The target is a DUF2322 family protein from Gammaproteobacteria; DUF marks a domain of unknown function. The sequence used here may be one domain of a longer protein.

Target sequence: MAQNNFGAGFAQLSDCSHLSQLSLHNFTTNSTHIVPNTPGKQASCKIFYAISRNPEQHITALEARQGLILFGDYVTEERAHANTHPNIRVLLNIIKNNEVWTVTPS

The binder is an antibody Fv, a heavy variable domain (H:) paired with a light one (L:). Residues are numbered sequentially along each chain.

Starting design: VH: QVQLQESGPGLVAPSQSLSITCTVSGFSITSRSINWVRQPPGKGLEWLGMIFGRGSTGYNSALKSRLSISKDNSKSQVFLKMNSLHTDDTARYYCARDSNNVLSYWGQGTTLTVSS VL: DIVLTQSPASLSASVGETVTITCRASGNIYGFLAWYQQKQGKSPQLLVYYAFIRPDGVPSRFSGSGSGTQYSLKINSLQPEDFGSYYCQHYEELPRTFGGGTKLEIK

Backbone model:
Amino acid sequence: MAQNNFGAGFAQLSDCSHLSQLSLHNFTTNSTHIVPNTPGKQASCKIFYAISRNPEQHITALEARQGLILFGDYVTEERAHANTHPNIRVLLNIIKNNEVWTVTPS
Amino acid sequence: QVQLQESGPGLVAPSQSLSITCTVSGFSITSRSINWVRQPPGKGLEWLGMIFGRGSTGYNSALKSRLSISKDNSKSQVFLKMNSLHTDDTARYYCARDSNNVLSYWGQGTTLTVSS
Amino acid sequence: DIVLTQSPASLSASVGETVTITCRASGNIYGFLAWYQQKQGKSPQLLVYYAFIRPDGVPSRFSGSGSGTQYSLKINSLQPEDFGSYYCQHYEELPRTFGGGTKLEIK
């Protein structure tokens, strides 16, 4: 991802260096999505970790909107060219399909 | 500081072509999308189209046969071209930076009058 | 294309009043809706995006709401600087479209 395309609040997010990945589970489809904390994926890890910091560790449409705000102008790219940013597509689908996901850091 | 400035011919005859330039500073058009919006006198806003940081475009469905948006990344300039002008194309033309899917920064606009 | 129908087209109100402007979409836009304010002779300015999020610097007397095809902008306790025109815009898909606008005038 190009630098400086992130949205408001991204620069203040906590580092994820203590995590190796986030495991995301979709209750609706019983499927799993992995966000690894590897080079090129660290921004997504930081964002998903930050928006799931609630007692239930859930991402619903509300948390997904916060994730889209943090992803900033990369959301514009994903809307124009589907599957350019798969992690953003997850958030868009949560909103459109009214999904609930659970996040498990490791 | 983010700034956008439109410049264009001001007055153009019907059937001719328009070219308006949006010159930007404070950000890179290789990573940000630029939108074009017009407003006829006393009327509302009309979205014309946009160019993405990667260079692909999207256009207003009713106008797309007459519109072309392009850019020169090295000059930080985005161009709106419109062919086959009508008097109904008389409007103030804005460029705006896309930010979080919405238009957070706007130029001051430039007026185009289409008249014989 | 998704059409936005904005109402009312014009509205007269006094300072201190509360007003509501509505925007109806011809198809589901999933909250991908923004509100813009335009003061006479000026460029539009963003007030609300994602249906209810205010950017930094927008006063809390502005609030957006809605879902699906029905959206509203509420302005509590109108101030003199709030008079002007208001536009909704969706960004669910291309093309993006604006509503027809609402002119808010001093009674």

The site is largely helical, with loop residues at its edges. Three features matter. Target Leu68, Ile69, Leu92 and Ile95 offer a nonpolar surface. Target Arg65, Arg79 and Lys96 carry positive charge, while target Asp73 and Glu77 carry negative charge. Target Asn4 and Asn5, in a loop, add polar groups. In the starting model, the light chain covers the nonpolar surface and the positive residues near it, and the heavy chain covers the acidic residues and the Asn4-Asn5 loop.

The structures and the effects described here all come from computation; no experiment has tested them. Each mutant is compared with the reference, the best design so far, which at first is the starting design.

## Trial 1: L:G31E and L:F32Y

This mutant carries two neighboring substitutions in CDR-L1, L:G31E and L:F32Y. Together they are predicted to be strongly deleterious, and the reference is unchanged. In the reference, L:Gly31 makes only slight contact with target Arg65, while L:Phe32 packs against target Leu68, Arg79, Leu92 and Ile95. The mutant's model gives no reliable placement on the target, so its new contacts cannot be read. Tyrosine's added hydroxyl may suit this mostly nonpolar surface poorly, but the pair alone cannot show which substitution does the harm.

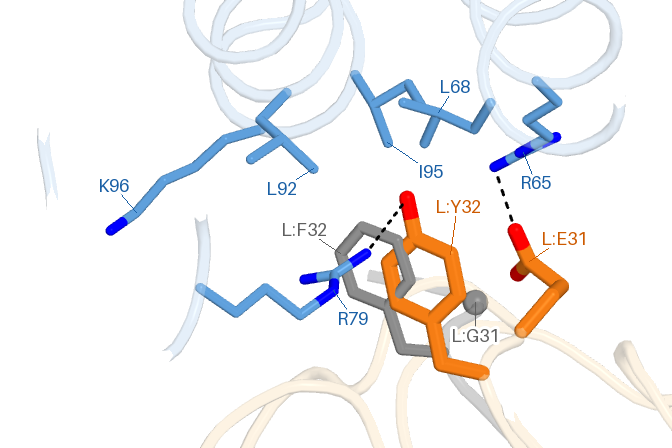
Close-up of L:G31E and L:F32Y near target Arg65, Leu68, Arg79, Leu92, Ile95 and Lys96, with the old side chains gray, the new ones orange and the target's residues blue. Only one of the repeated predictions is pictured each time, with dashes for its possible hydrogen bonds; the discussion ignores those that don't recur across predictions.

## Trial 2: H:N100I

The substitution H:N100I, in CDR-H3, is predicted to be strongly deleterious, so the reference stands. H:Asn100 forms a hydrogen bond from its own backbone to target Asp73. The mutant has no dependable modelled pose, and the fate of that bond is unknown. Isoleucine also has a backbone, so the lost side chain does not by itself explain the result. One possibility is that a nonpolar, branched side chain is a poor neighbor for a charged aspartate.

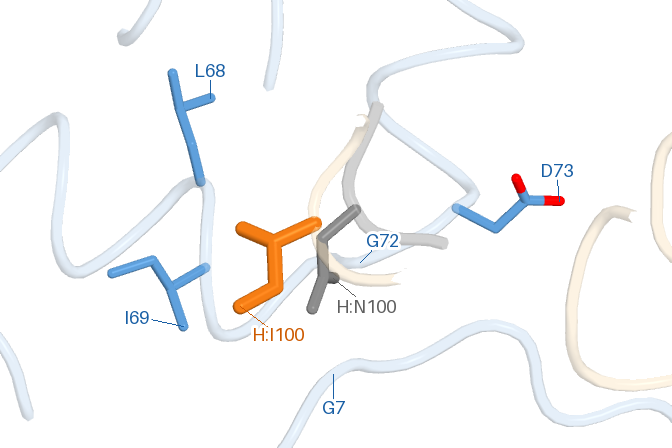
Close-up of H:N100I near target Gly7, Leu68, Ile69, Gly72 and Asp73.

## Trial 3: L:F32Y

Alone, the CDR-L1 substitution L:F32Y is predicted to be strongly deleterious, and the reference is kept. The side chain it replaces packs against target Leu68, Arg79, Leu92 and Ile95; the tyrosine mutant yields no trustworthy pose. This isolates one half of the earlier pair: L:F32Y is enough to cause a large predicted loss, while the effect of L:G31E remains unresolved. The likely reason is again the polar hydroxyl, brought to a mostly nonpolar surface.

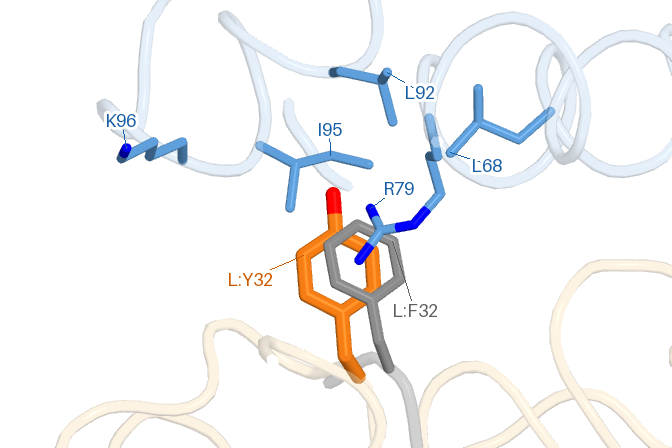
Close-up of L:F32Y near target Leu68, Arg79, Leu92, Ile95 and Lys96.

## Trial 4: L:F32K

At the same CDR-L1 position, the substitution L:F32K is predicted to be strongly deleterious; the reference does not change. Lysine replaces an aromatic ring that packs against target Leu68, Arg79, Leu92 and Ile95, and the model finds no convincing placement for the mutant. Lysine brings a positive charge to a nonpolar surface that also contains the positive target Arg79, a plausible source of the loss.

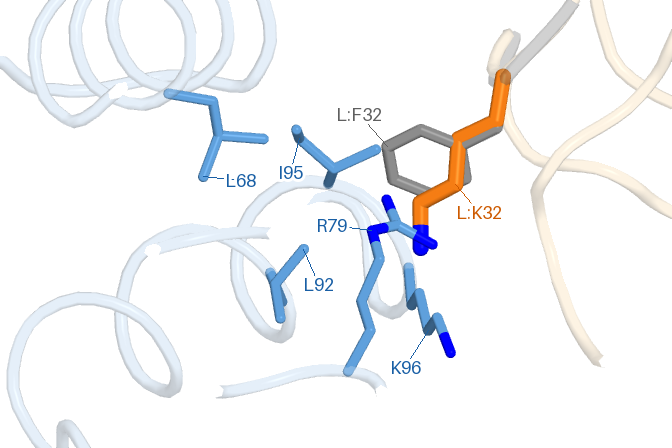
Close-up of L:F32K, laid onto the earlier design's pose, near target Leu68, Arg79, Leu92, Ile95 and Lys96.

## Trial 5: L:F52S

The substitution L:F52S, in CDR-L2, is predicted to be neutral, and the reference remains as it was. L:Phe52 packs against target Leu62 and Arg65. L:Ser52 gives up that packing but forms a hydrogen bond to target Arg65. A polar contact with the arginine may roughly repay the lost nonpolar one.

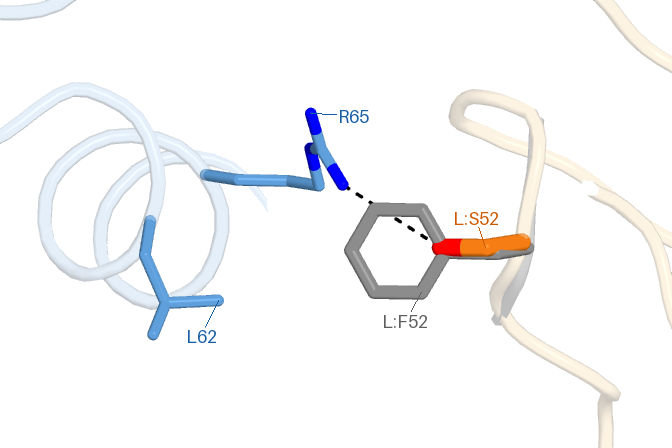
Close-up of L:F52S near target Leu62 and Arg65.

## Trial 6: H:S99W

In CDR-H3, the substitution H:S99W is predicted to be neutral, which leaves the reference in place. Both serine and tryptophan touch target Asp73 only lightly, so the large ring adds little contact. Elsewhere, L:Tyr30 loses its backbone hydrogen bond to target Arg65, with no clear predicted cost. The side chain at H:99 probably sits at the margin of the interface.

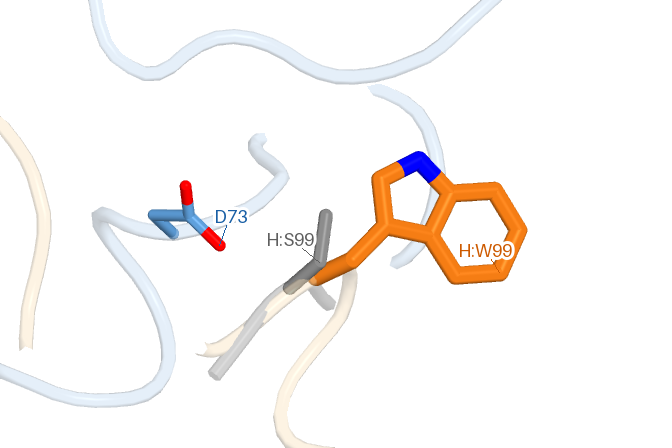
Close-up of H:S99W near target Asp73.

## Trial 7: H:D98R

The substitution H:D98R, also in CDR-H3, is predicted to be strongly deleterious, and the reference holds. H:Asp98 lies near target Asp73, an unfavorable pairing of like charges, but it also hydrogen-bonds to target Thr76. Charge alone would suggest that arginine suits Asp73 better. The model nevertheless gives the mutant no reliable pose, and the contacts do not explain why. Arginine's greater size may be part of the answer.

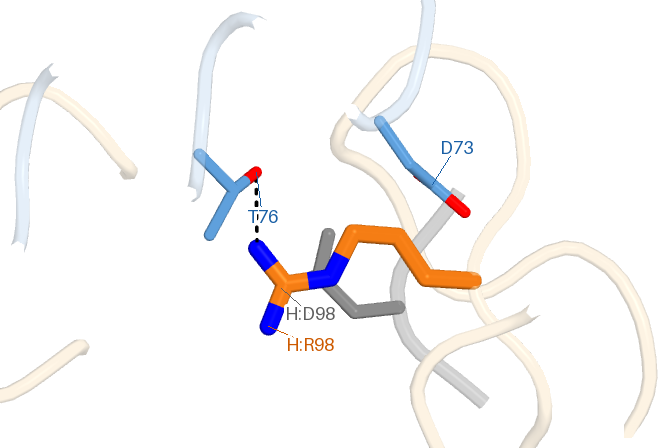
Close-up of H:D98R near target Asp73 and Thr76.

## Trial 8: H:S33R and L:Y50N

This mutant combines H:S33R in CDR-H1 with L:Y50N in CDR-L2. The pair is predicted to be strongly deleterious, so the reference is retained. H:Ser33 has only slight contact with target Thr76, whereas L:Tyr50 packs against target Leu68 and Ile69. The mutant cannot be placed with confidence. Losing an aromatic ring from a nonpolar surface could hurt, as could adding a large charged side chain at H:33; the trial does not separate the two.

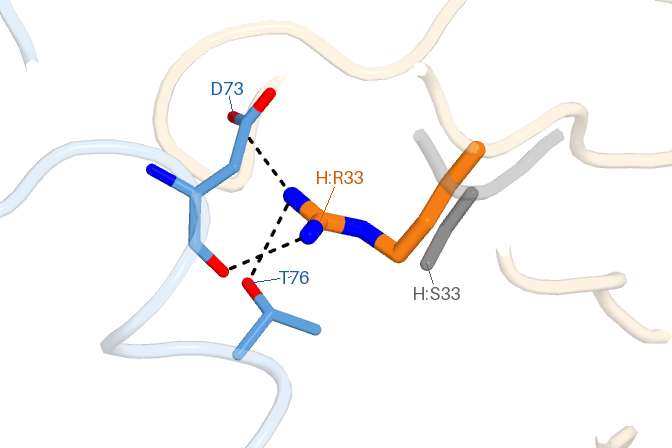
Close-up of H:S33R near target Asp73 and Thr76.

## Trial 9: H:F52L

The CDR-H2 substitution H:F52L is predicted to be beneficial, and the mutant becomes the new reference. H:Phe52 packs against target Thr76 and Ala80; H:Leu52 keeps only the packing on Ala80. Elsewhere, H:Asn101 gains a hydrogen bond to target Arg79, while L:Glu92 loses its backbone hydrogen bond to the same residue. These mixed changes do not fully account for the gain. A smaller nonpolar side chain may simply fit better here.

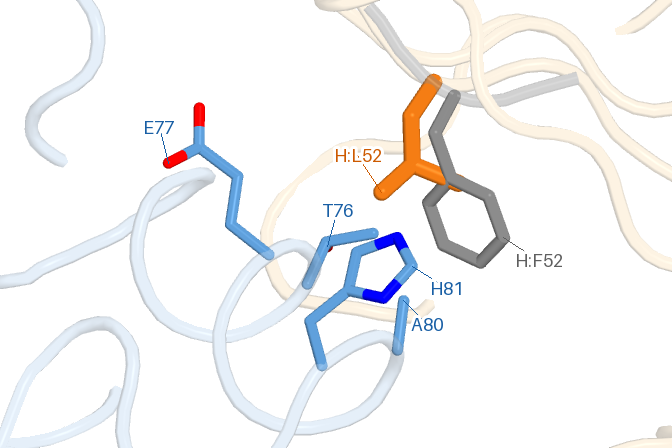
Close-up of H:F52L near target Thr76, Glu77, Ala80 and His81.

## Trial 10: H:R54K

The substitution H:R54K, in CDR-H2, is predicted to be neutral, and the reference, now with H:Leu52, carries on. H:Arg54 forms a salt bridge with target Glu77. H:Lys54 forms one too and also packs against that residue. Both side chains are positive, which probably explains why the exchange matters so little.

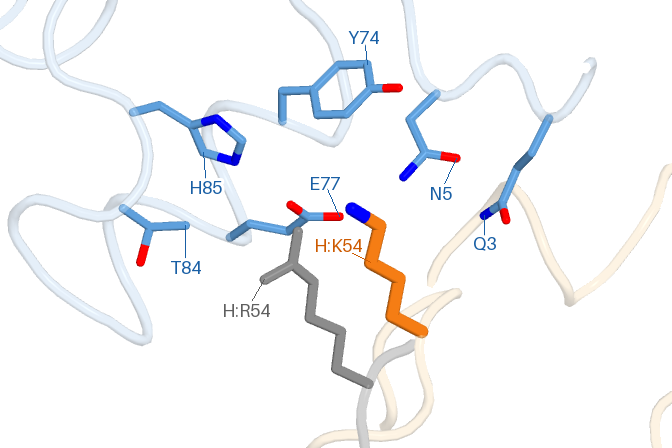
Close-up of H:R54K near target Gln3, Asn5, Tyr74, Glu77, Thr84 and His85.

## Trial 11: L:F32W

In CDR-L1, the substitution L:F32W is predicted to be deleterious, and the reference stays put. L:Phe32 here packs against target Arg79, Leu92 and Ile95; L:Trp32 keeps these contacts and adds Leu68. The losses lie in CDR-H3: H:Asn100 gives up its packing on target Gly72 and its backbone hydrogen bond to Asp73, and H:Asn101 its backbone hydrogen bond to Thr76. Gains elsewhere, including a hydrogen bond from H:Arg32 to the backbone of target Phe6, do not offset the predicted penalty. Tryptophan is nonpolar enough for the surface, but its extra bulk may disturb the fit.

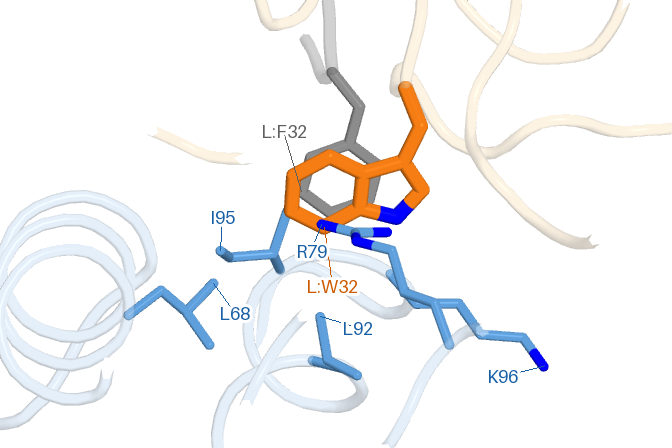
Close-up of L:F32W near target Leu68, Arg79, Leu92, Ile95 and Lys96.

## Trial 12: H:R32K and L:Y50L

This mutant pairs H:R32K in CDR-H1 with L:Y50L in CDR-L2. Together they are predicted to be deleterious, and the reference is not replaced. H:Arg32 hydrogen-bonds to the backbone of target Asn4 and Asn5, packs against Asn5 and Asp73, and forms a salt bridge with Asp73. H:Lys32 keeps the salt bridge and the packing on Asp73 but loses its contacts with the asparagines. L:Tyr50 packs against target Arg65, Leu68 and Ile69, while L:Leu50 reaches only Ile69. H:Asn100 also loses its backbone hydrogen bond to Asp73. Both new side chains make fewer contacts, a likely source of the loss, but their shares cannot be separated.

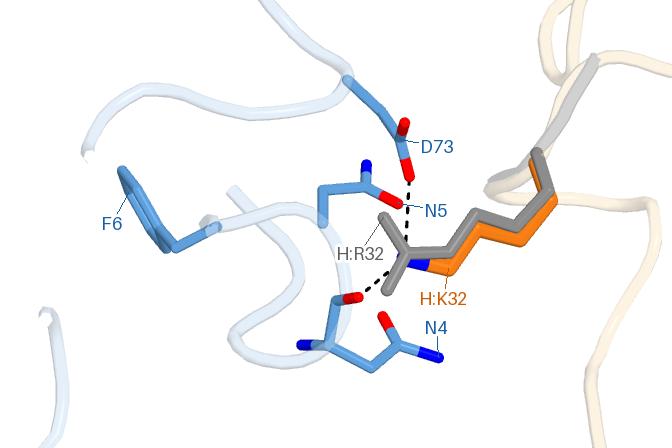
Close-up of H:R32K near target Asn4, Asn5, Phe6 and Asp73.

## Trial 13: H:S31D and L:F52D

Here H:S31D in CDR-H1 joins L:F52D in CDR-L2. The pair is predicted to be beneficial, and both substitutions enter the reference. H:Ser31 packs against target Gln3 and hydrogen-bonds to Asn5; H:Asp31 has only light contact with Asn5 and Asp73. L:Phe52 packs against target Arg65, whereas L:Asp52 forms a salt bridge with it. That pairing of opposite charges is a plausible source of the gain, though the trial does not isolate it from H:S31D.

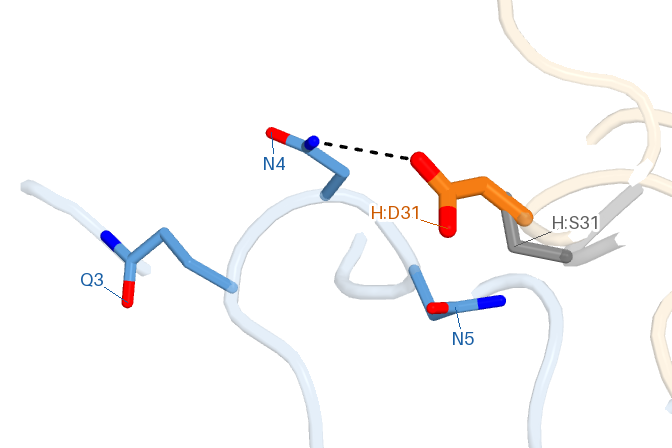
Close-up of H:S31D near target Gln3, Asn4 and Asn5.

## Trial 14: H:N101E

The CDR-H3 substitution H:N101E is predicted to be beneficial, and the mutant becomes the reference. H:Asn101 packs against target Val75 and Arg79 and hydrogen-bonds to Arg79. H:Glu101 keeps the packing and adds a salt bridge with Arg79, hydrogen bonds to the side chain and backbone of Thr76, and a backbone hydrogen bond to Asp73. In exchange, H:Asp98 loses its hydrogen bond to Thr76, and H:Leu52 its packing on Ala80. A negative side chain facing a positive arginine probably drives the improvement.

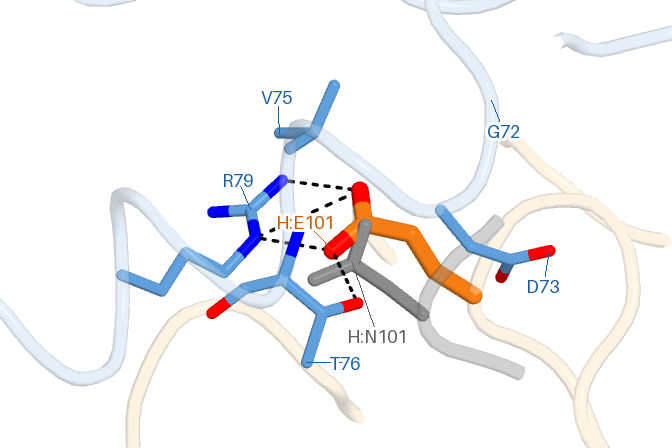
Close-up of H:N101E near target Gly72, Asp73, Val75, Thr76 and Arg79.

## Trial 15: H:D31M

The substitution H:D31M, in CDR-H1, is predicted to be neutral, and the reference keeps its aspartate. In this reference, H:Asp31 packs against and hydrogen-bonds to target Asn4, with a backbone hydrogen bond to Asn5. H:Met31 keeps the backbone bond and packs against Gln3 and Asn4, while H:Arg32 loses its packing on Asn5. Added nonpolar contact may offset the lost polar one.

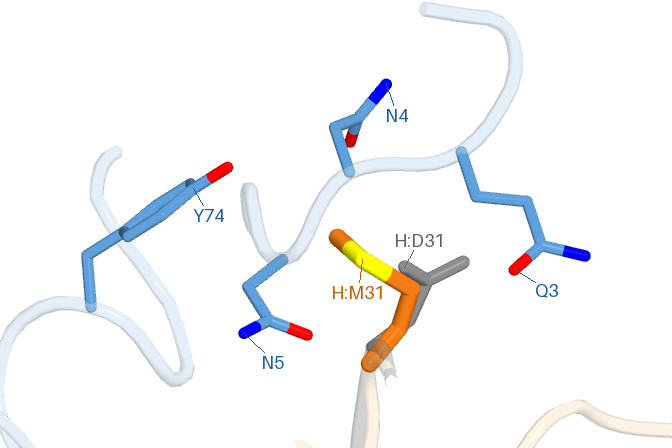
Close-up of H:D31M near target Gln3, Asn4, Asn5 and Tyr74.

## The best design and its lessons

The best design carries H:S31D, H:F52L, H:N101E and L:F52D, and is predicted to be far better than the starting design.

Final design: VH: QVQLQESGPGLVAPSQSLSITCTVSGFSITDRSINWVRQPPGKGLEWLGMILGRGSTGYNSALKSRLSISKDNSKSQVFLKMNSLHTDDTARYYCARDSNEVLSYWGQGTTLTVSS VL: DIVLTQSPASLSASVGETVTITCRASGNIYGFLAWYQQKQGKSPQLLVYYADIRPDGVPSRFSGSGSGTQYSLKINSLQPEDFGSYYCQHYEELPRTFGGGTKLEIK

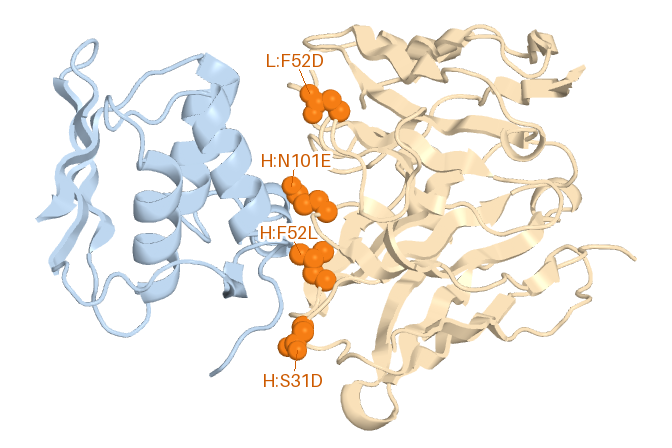
The whole final complex, with the target pale blue, the binder pale orange and the side chains that differ from the start shown as orange spheres.

On the nonpolar surface, the predictions favor phenylalanine at L:32. Tyrosine, lysine and tryptophan all do worse there, so the position seems to need an aromatic side chain that is neither polar nor too large. Tyrosine at L:50 also covers this surface, but its replacements were tried only alongside other substitutions, so its importance is likely rather than shown.

Near the target's positive residues, the predictions favor acidic side chains. Glutamate at H:101, facing Arg79, is the clearest case. Aspartate at L:52 pairs with Arg65, though its benefit was seen only together with H:S31D; phenylalanine and serine at L:52 rank about equally.

Near the target's acidic residues, a positive side chain fits at H:54, where arginine and lysine serve Glu77 equally well. Arginine at H:32 reaches both Asp73 and the Asn4-Asn5 loop, but the case against lysine there is clouded by the accompanying L:Y50L.

Charge matching has limits. Arginine at H:98 is predicted to do great harm despite the nearby Asp73, so aspartate is best kept there. Asparagine at H:100 should not become isoleucine, and leucine is preferred to phenylalanine at H:52. H:99 and H:31 look more tolerant: tryptophan at the first and methionine at the second change little in the predictions.